A binder for this site on the bacterial Clp protease adaptor ClpS had to accommodate two kinds of chemistry at once. Nonpolar methionine and leucine side chains, which are best buried, lay beside a glutamate and the backbone of a strand, whose polar groups need partners if they are taken out of water. All structures and outcomes described here came from computation, not experiment.

Target sequence: MSTDVPFLPFEQGDPSHDEVVEIALPTRVVLYNDDWHTFDEVIEQIIRATSCSYDHAEACTYEVHHHGKSIVFEGDMGDCLRVSSVLEEISLHTQLEC

Starting minibinder, 74 residues: SEEEMEETLEMALRLARRILRKFERARREGNKKKVRRYKAQARSFLKIVRKVFAGVENPVLDEVIATLERIINA

Computed backbone of the complex, before any changes:
């Protein structure tokens, strides 16, 4: 099992062909505020999506409430797609960004 | 790995199709705020897809791009 799309870092690992490019752009999942969900619902869903600590999910939830949005996860595209999908199961609004 | 790339593209397609469905509903309902929101989501998503899969030839990738462009250009 490997973690790789044919990708590689700038210098580490096995930078064989065109794989080096993909590590230049970490992807982020941004969660936006809405008027349908309680704090507890958002916190629980962030934990389910990201496997983060309660404290992190709570901080993200307060940030969404106070600033309208929060970056709740950062990683490769596949992981971000999984996180976004779980968040959107309960109709939370997300956006993938680089 | 090629297996991980294919899995990622399949997930991308599922998300793109979900956005399209929500976009179409928002349009039918006349919800201009949501229409703008889904177009913005699709544009950001397409930008990432094009960067991550630059140079890749794959029919699922083509379908992801077409789905997102359908939202953006509607």
């Amino acid at each position: 099992m490997s973690t790789d799309v044919p990708f590689l870092p700038f210098e580490q690992g096995d930078p064989s062909h065109d794989e080096v490019v993909e590590i230049a752009l970490p992807t982020r999942v941004v969660l936006y505020n809405d008027d349908w969900h309680t704090f507890d619902e958002v916190i629980e869903q962030i934990i389910r999506a990201t496997s983060c600590s309660y404290d992190h999910a709570e901080a993200c939830t307060y940030e969404v409430h106070h600033h309208g949005k929060s970056i709740v996860f950062e990683g490769d595209m596949g992981d971000c797609l999984r996180v976004s999908s779980v968040l959107e199961e309960i109709s939370l609004h997300t956006q993938l960004e680089c | 790995s090629e297996e991980e790339m294919e899995e990622t593209l399949e997930m991308a397609l599922r998300l793109a199709r979900r956005i399209l469905r929500k976009f179409e509903r928002a349009r039918r309902e006349g919800n201009k705020k949501k229409v703008r929101r889904y177009k913005a989501q699709a544009r950001s998503f397409l930008k990432i897809v094009r960067k991550v899969f630059a140079g890749v030839e794959n029919p699922v990738l083509d379908e992801v791009i077409a789905t997102l462009e359908r939202i953006i250009n509607a």

Two binder helices formed the interface. From the first, T8, M11 and L15 lay against a target helix bearing M77, G78, L81 and R82, while K22 paired with the target's E88. From the second, F45, I48, V52 and F53 gathered around the target's M77, and Q41 and S44 hydrogen-bonded to the target backbone at T94 and L96. A script chose replacements in the binder, and each candidate was compared with the incumbent, the best design up to that point.

With L15→A, the binder was predicted to grip the target far more tightly than the starting design. The leucine, in the first helix, had rested on the target's L81; alanine only grazed it, and the binder's Y38 also left the target's H93. Lost contacts do not explain a gain, although leucine may have fitted this spot awkwardly. The candidate became the incumbent.

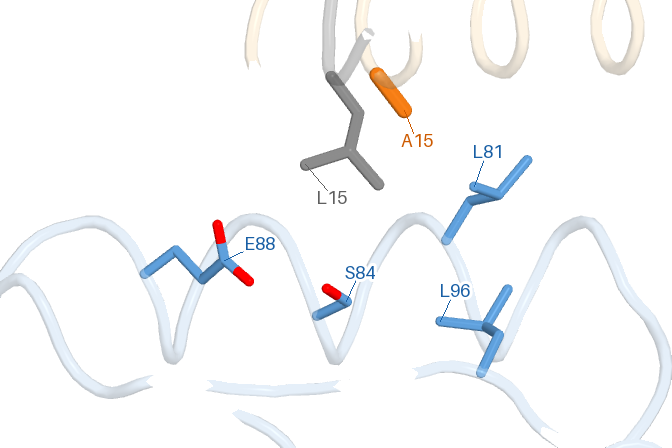
L15→A beside target L81, S84, E88 and L96, with the old side chain in gray, the new one in orange and target residues in blue. Dashes in these pictures mark polar contacts in a single prediction; the description keeps to bonds found in a majority of the models.

Carrying I48→W + V52→F in the second helix, a candidate ranked far below the incumbent in predicted binding. Isoleucine had fitted among the target's T27, M77, L96, E97 and C98, and valine had lain on M77. The binder now adopted a different pose, with tryptophan on M77 and L81 and phenylalanine lacking a steady partner. The two rings together were probably too bulky for the original arrangement.

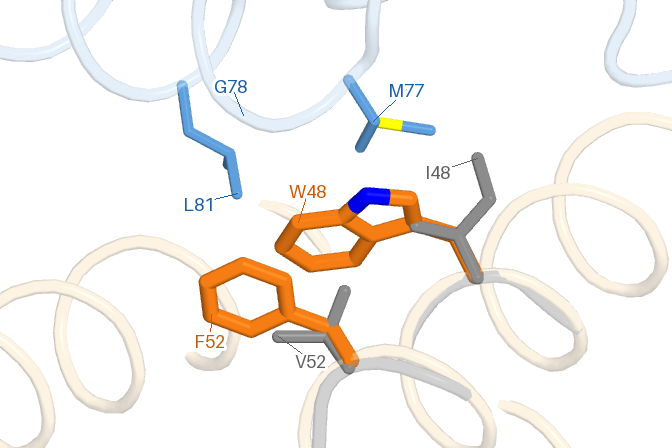
I48→W + V52→F near target M77, G78 and L81, with the old binder laid onto the new pose.

For S1→G + F45→Q, predicted binding moved sharply downward. The terminal serine had made no lasting contact, whereas the phenylalanine, in the second helix, had covered the target's M77, L81 and L96. The candidate could not be placed reliably. A polar amide on that nonpolar patch was the likelier cause, though it was not tested alone.

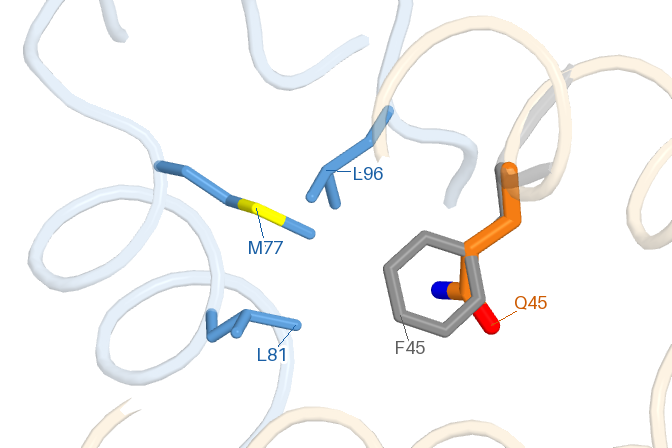
F45→Q near target M77, L81 and L96, with the variant laid onto the incumbent's pose.

The computed interface of I48→F + V52→L was much poorer than the incumbent's. No trustworthy pose emerged, so the new contacts could not be read. Both replacements preserved nonpolar character while enlarging side chains next to the target's M77, which suggested that shape mattered here as well as hydrophobicity.

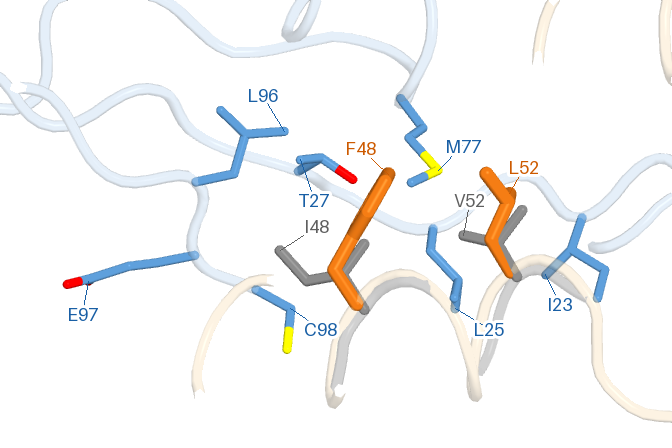
I48→F + V52→L near target T27, M77, L96 and C98, with the variant laid onto the incumbent's pose.

Introducing A12→I was predicted to lower binding greatly. This alanine in the first helix had only brushed the target's M77 and L81, yet isoleucine alone left the binding mode unresolved. Light contact did not necessarily mean spare room: a branched side chain may have crowded the target or the binder's own core.

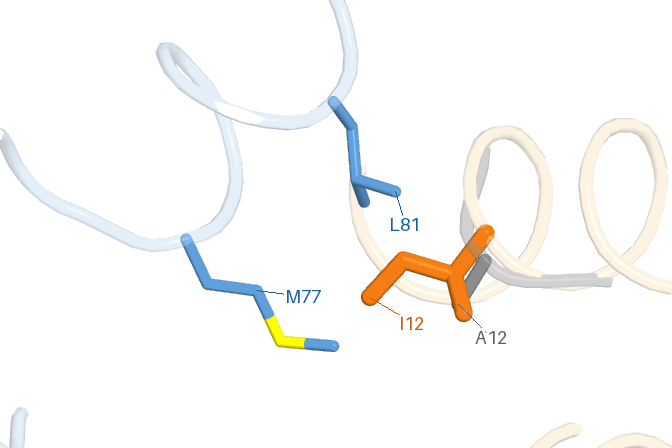
A12→I near target M77 and L81, with the variant laid onto the incumbent's pose.

Once R18→Q was made, the modelled grip was far looser. The arginine, further along the first helix, had formed a salt bridge with the target's E88, and no convincing pose was found with glutamine. Since glutamine can still hydrogen-bond, the missing property was presumably arginine's charge or reach.

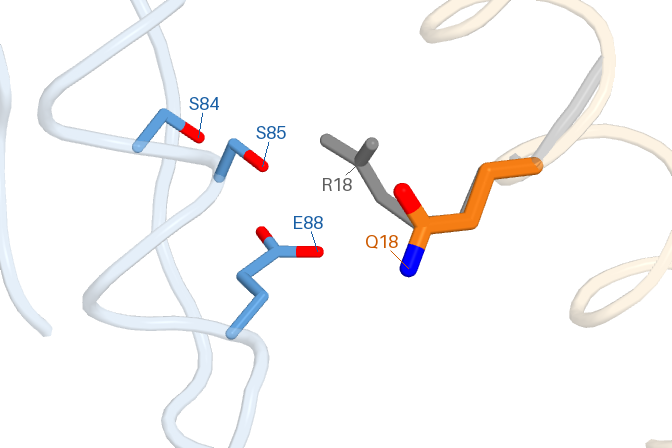
R18→Q near target S84, S85 and E88, with the variant laid onto the incumbent's pose.

With A12→V + I48→L, the binder was expected to rank far below the incumbent. Valine pressed more fully on the target's M77, while leucine kept M77, L96 and C98 but lost T27 and E97. The binder's T8 left M77, and its S44 traded the backbone bond to L96 for a bond to Q95. Either replacement could have disturbed the seating of the helices.

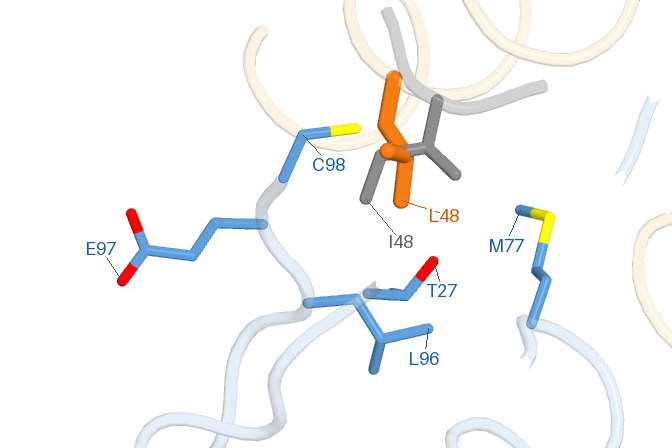
I48→L among target T27, M77, L96, E97 and C98.

The predicted direction for A15→L + A54→H was downward. The restored leucine merely skimmed the target's L81, S84 and E88, and loop position 54 had no steady contact before or after. This agreed with the earlier preference for alanine over leucine, though histidine may have contributed.

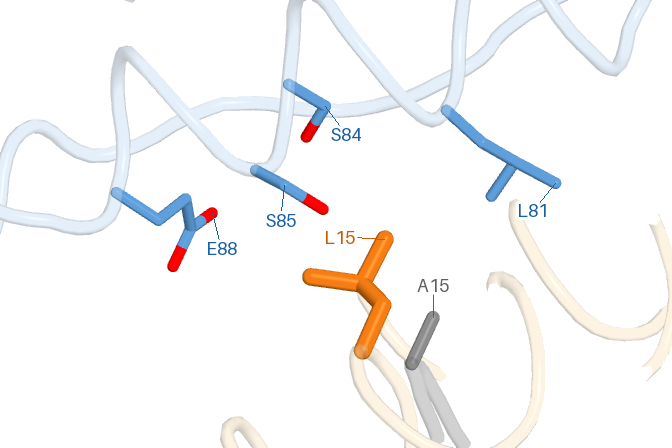
A15→L beside target L81, S84, S85 and E88.

The computed interface of V52→G + V56→Y was about as good as the incumbent's. Glycine gave up most of valine's contact with the target's M77, and loop position 56 stayed clear of the target. Gains elsewhere, including a bond from the binder's K22 to H93, may have offset losses such as its Q41 bond to T94. Valine at 52 thus seemed dispensable in this setting, but the incumbent was retained.

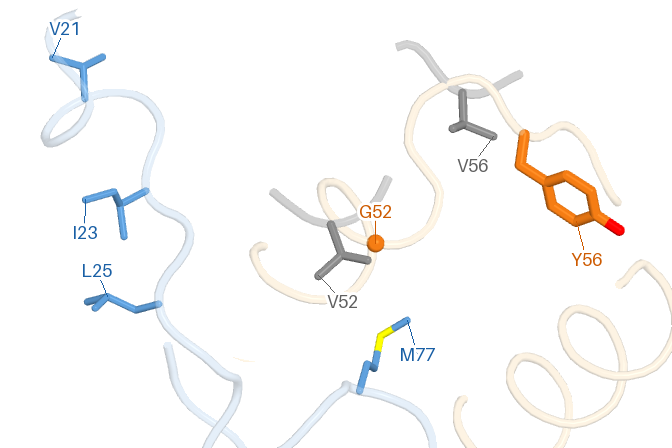
V52→G + V56→Y near target V21, I23, L25 and M77.

Introducing T8→I + Q41→A + I48→L + V52→K was expected to lower binding severely. The pose shifted, taking position 8 from the target's M77 to G78 and leaving leucine 48 with C98 alone. Alanine 41 lost glutamine's hydrogen bonds to T94 and Q95, and lysine brought a charge alongside nonpolar M77. The damage could not be assigned to any one replacement.

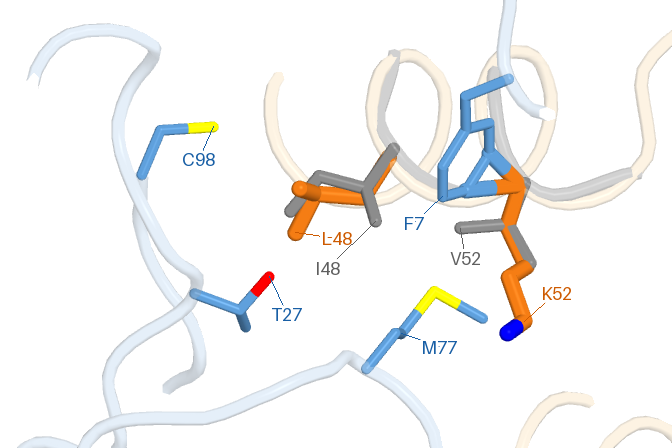
I48→L + V52→K near target T27, M77 and C98, with the old binder laid onto the new pose.

After S1→A + R37→E + F45→L + V52→I, the predicted grip was much looser. Position 1 remained free, and isoleucine 52 still met the target's M77. Glutamate 37, however, lost arginine's contact with H93, leucine 45 scarcely reached M77, L81 and L96, and the binder's Q41 lost its bond to T94. Leucine was plausibly too small to stand in for the aromatic ring.

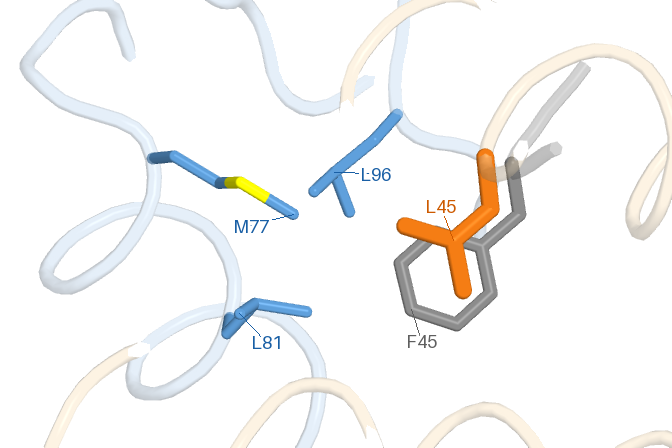
F45→L facing target M77, L81 and L96.

With A15→Y + R37→Q + Y38→F + K51→A, the binder ranked above the incumbent in predicted binding. Tyrosine lay on the target's L81 and L96 and hydrogen-bonded to the L96 backbone, something neither alanine nor leucine side chains can do. In the second helix, position 37 let go of H93, phenylalanine 38 lightly touched it, and position 51 lost L25 and C98. The tyrosine was an attractive but unproven explanation, and all four replacements passed into the new incumbent.

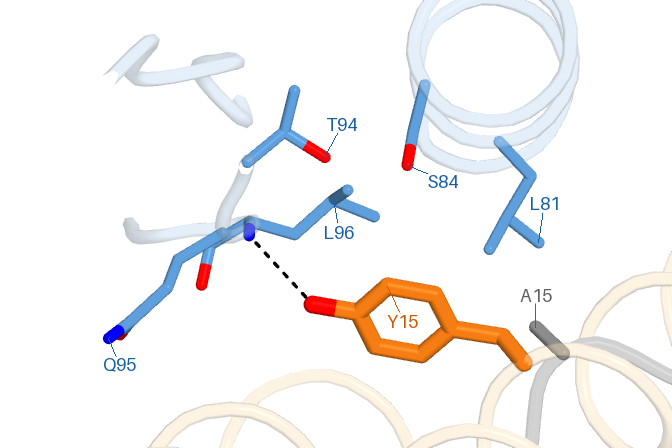
A15→Y beside target L81, S84, T94, Q95 and L96.

For Y15→R + I48→V, predicted binding moved upward. Arginine kept the contact with the target's L81, formed a salt bridge with E88 and hydrogen-bonded to the T94 backbone in place of L96. Its aliphatic stem and charged tip appeared to suit this boundary between nonpolar and polar surface. The smaller valine preserved contacts with M77, L96, E97 and C98, while the binder's Q37 and Q41 engaged H93 and Q41 also bonded to E88. Both replacements were carried forward, their separate shares unknown.

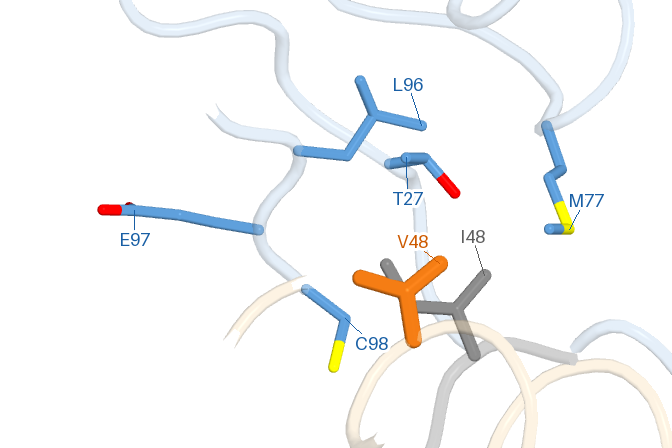
I48→V among target T27, M77, L96, E97 and C98.

The computed interface of Q37→M + F38→Y + V48→A + V52→Q was poorer than the incumbent's. Methionine stayed on the target's H93 without glutamine's hydrogen bond, and tyrosine touched it only faintly. Alanine 48 retained a mere trace of valine's packing, although glutamine 52 still met M77. The binder's K22 and Q41 also lost their bonds to E88, and Q41 its bond to T94, so both thinner packing and weaker polar pairing may have counted.

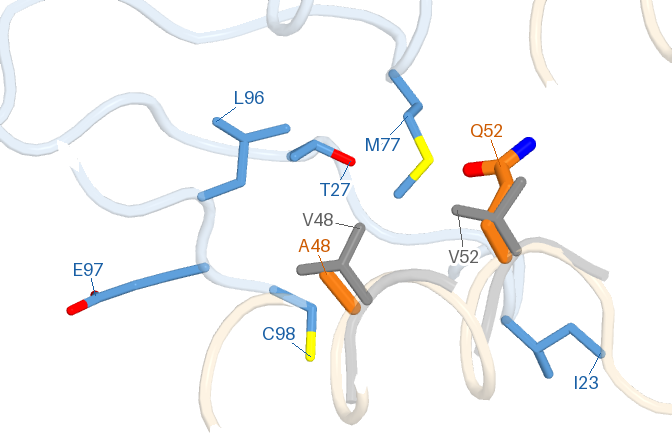
V48→A + V52→Q near target T27, M77, L96, E97 and C98.

Introducing Q37→L + F45→V + A51→V + F53→M was predicted to lower binding steeply. Leucine lay on the target's H93 without bonding to it, and valine 51 gained firmer contact with C98. Both former phenylalanine positions lost steady contact with the target, while the binder's R15 lost T94 and its R18 lost E88. Uncovering the patch around M77 probably outweighed the small gain.

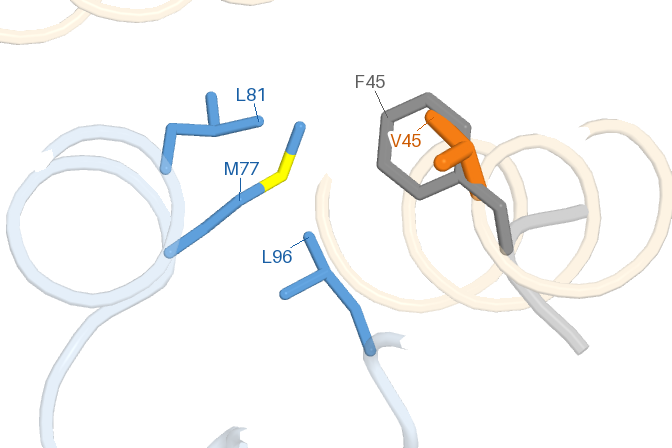
F45→V facing target M77, L81 and L96.

With E2→P + A12→V + Q37→N + Q41→E, the modelled grip was looser. Position 2 remained off the target, and valine 12 again pressed on M77 while the binder's T8 left it. The shorter asparagine no longer held the target's H93. Glutamate 41 kept only Q95, as might be expected of a side chain that cannot normally donate hydrogen bonds and would repel the target's E88. The incumbent stood.

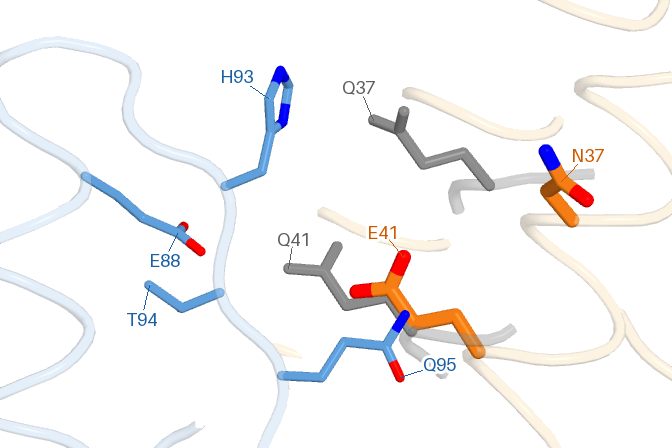
Q41→E + Q37→N near target E88, H93, T94 and Q95.

The best design overall therefore differed from the start by L15→R + R37→Q + Y38→F + I48→V + K51→A. It had a confidently modelled interface and was predicted to bind far better than the starting design.

Final sequence: SEEEMEETLEMALRRARRILRKFERARREGNKKKVRQFKAQARSFLKVVRAVFAGVENPVLDEVIATLERIINA

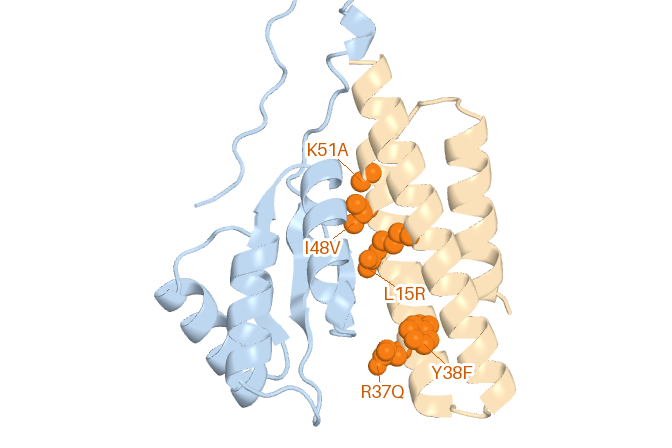
The whole final complex, with the target in pale blue, the binder in pale orange and side chains that differ from the start as orange spheres.

Over the target's M77, L81 and L96, the predictions favored phenylalanine at binder position 45 and a medium, β-branched valine or isoleucine at 48, supported by T8, M11 and F53. Every candidate that replaced F45, or put an aromatic residue, leucine or alanine at 48, fared worse, though always in company with other changes. Position 12 was best left as alanine, and 52 appeared to tolerate losing bulk better than gaining it.

Around the target's E88 and the H93–L96 strand, the predictions favored positive charge and hydrogen-bond donors: arginine at binder positions 15 and 18, lysine at 22, glutamine at 37 and 41, and serine at 44. Position 15 did better small, or long with a polar tip, than as leucine. The changes to avoid were crowding M77, stripping away its aromatic cover, neutralizing R18 and placing an acid opposite E88.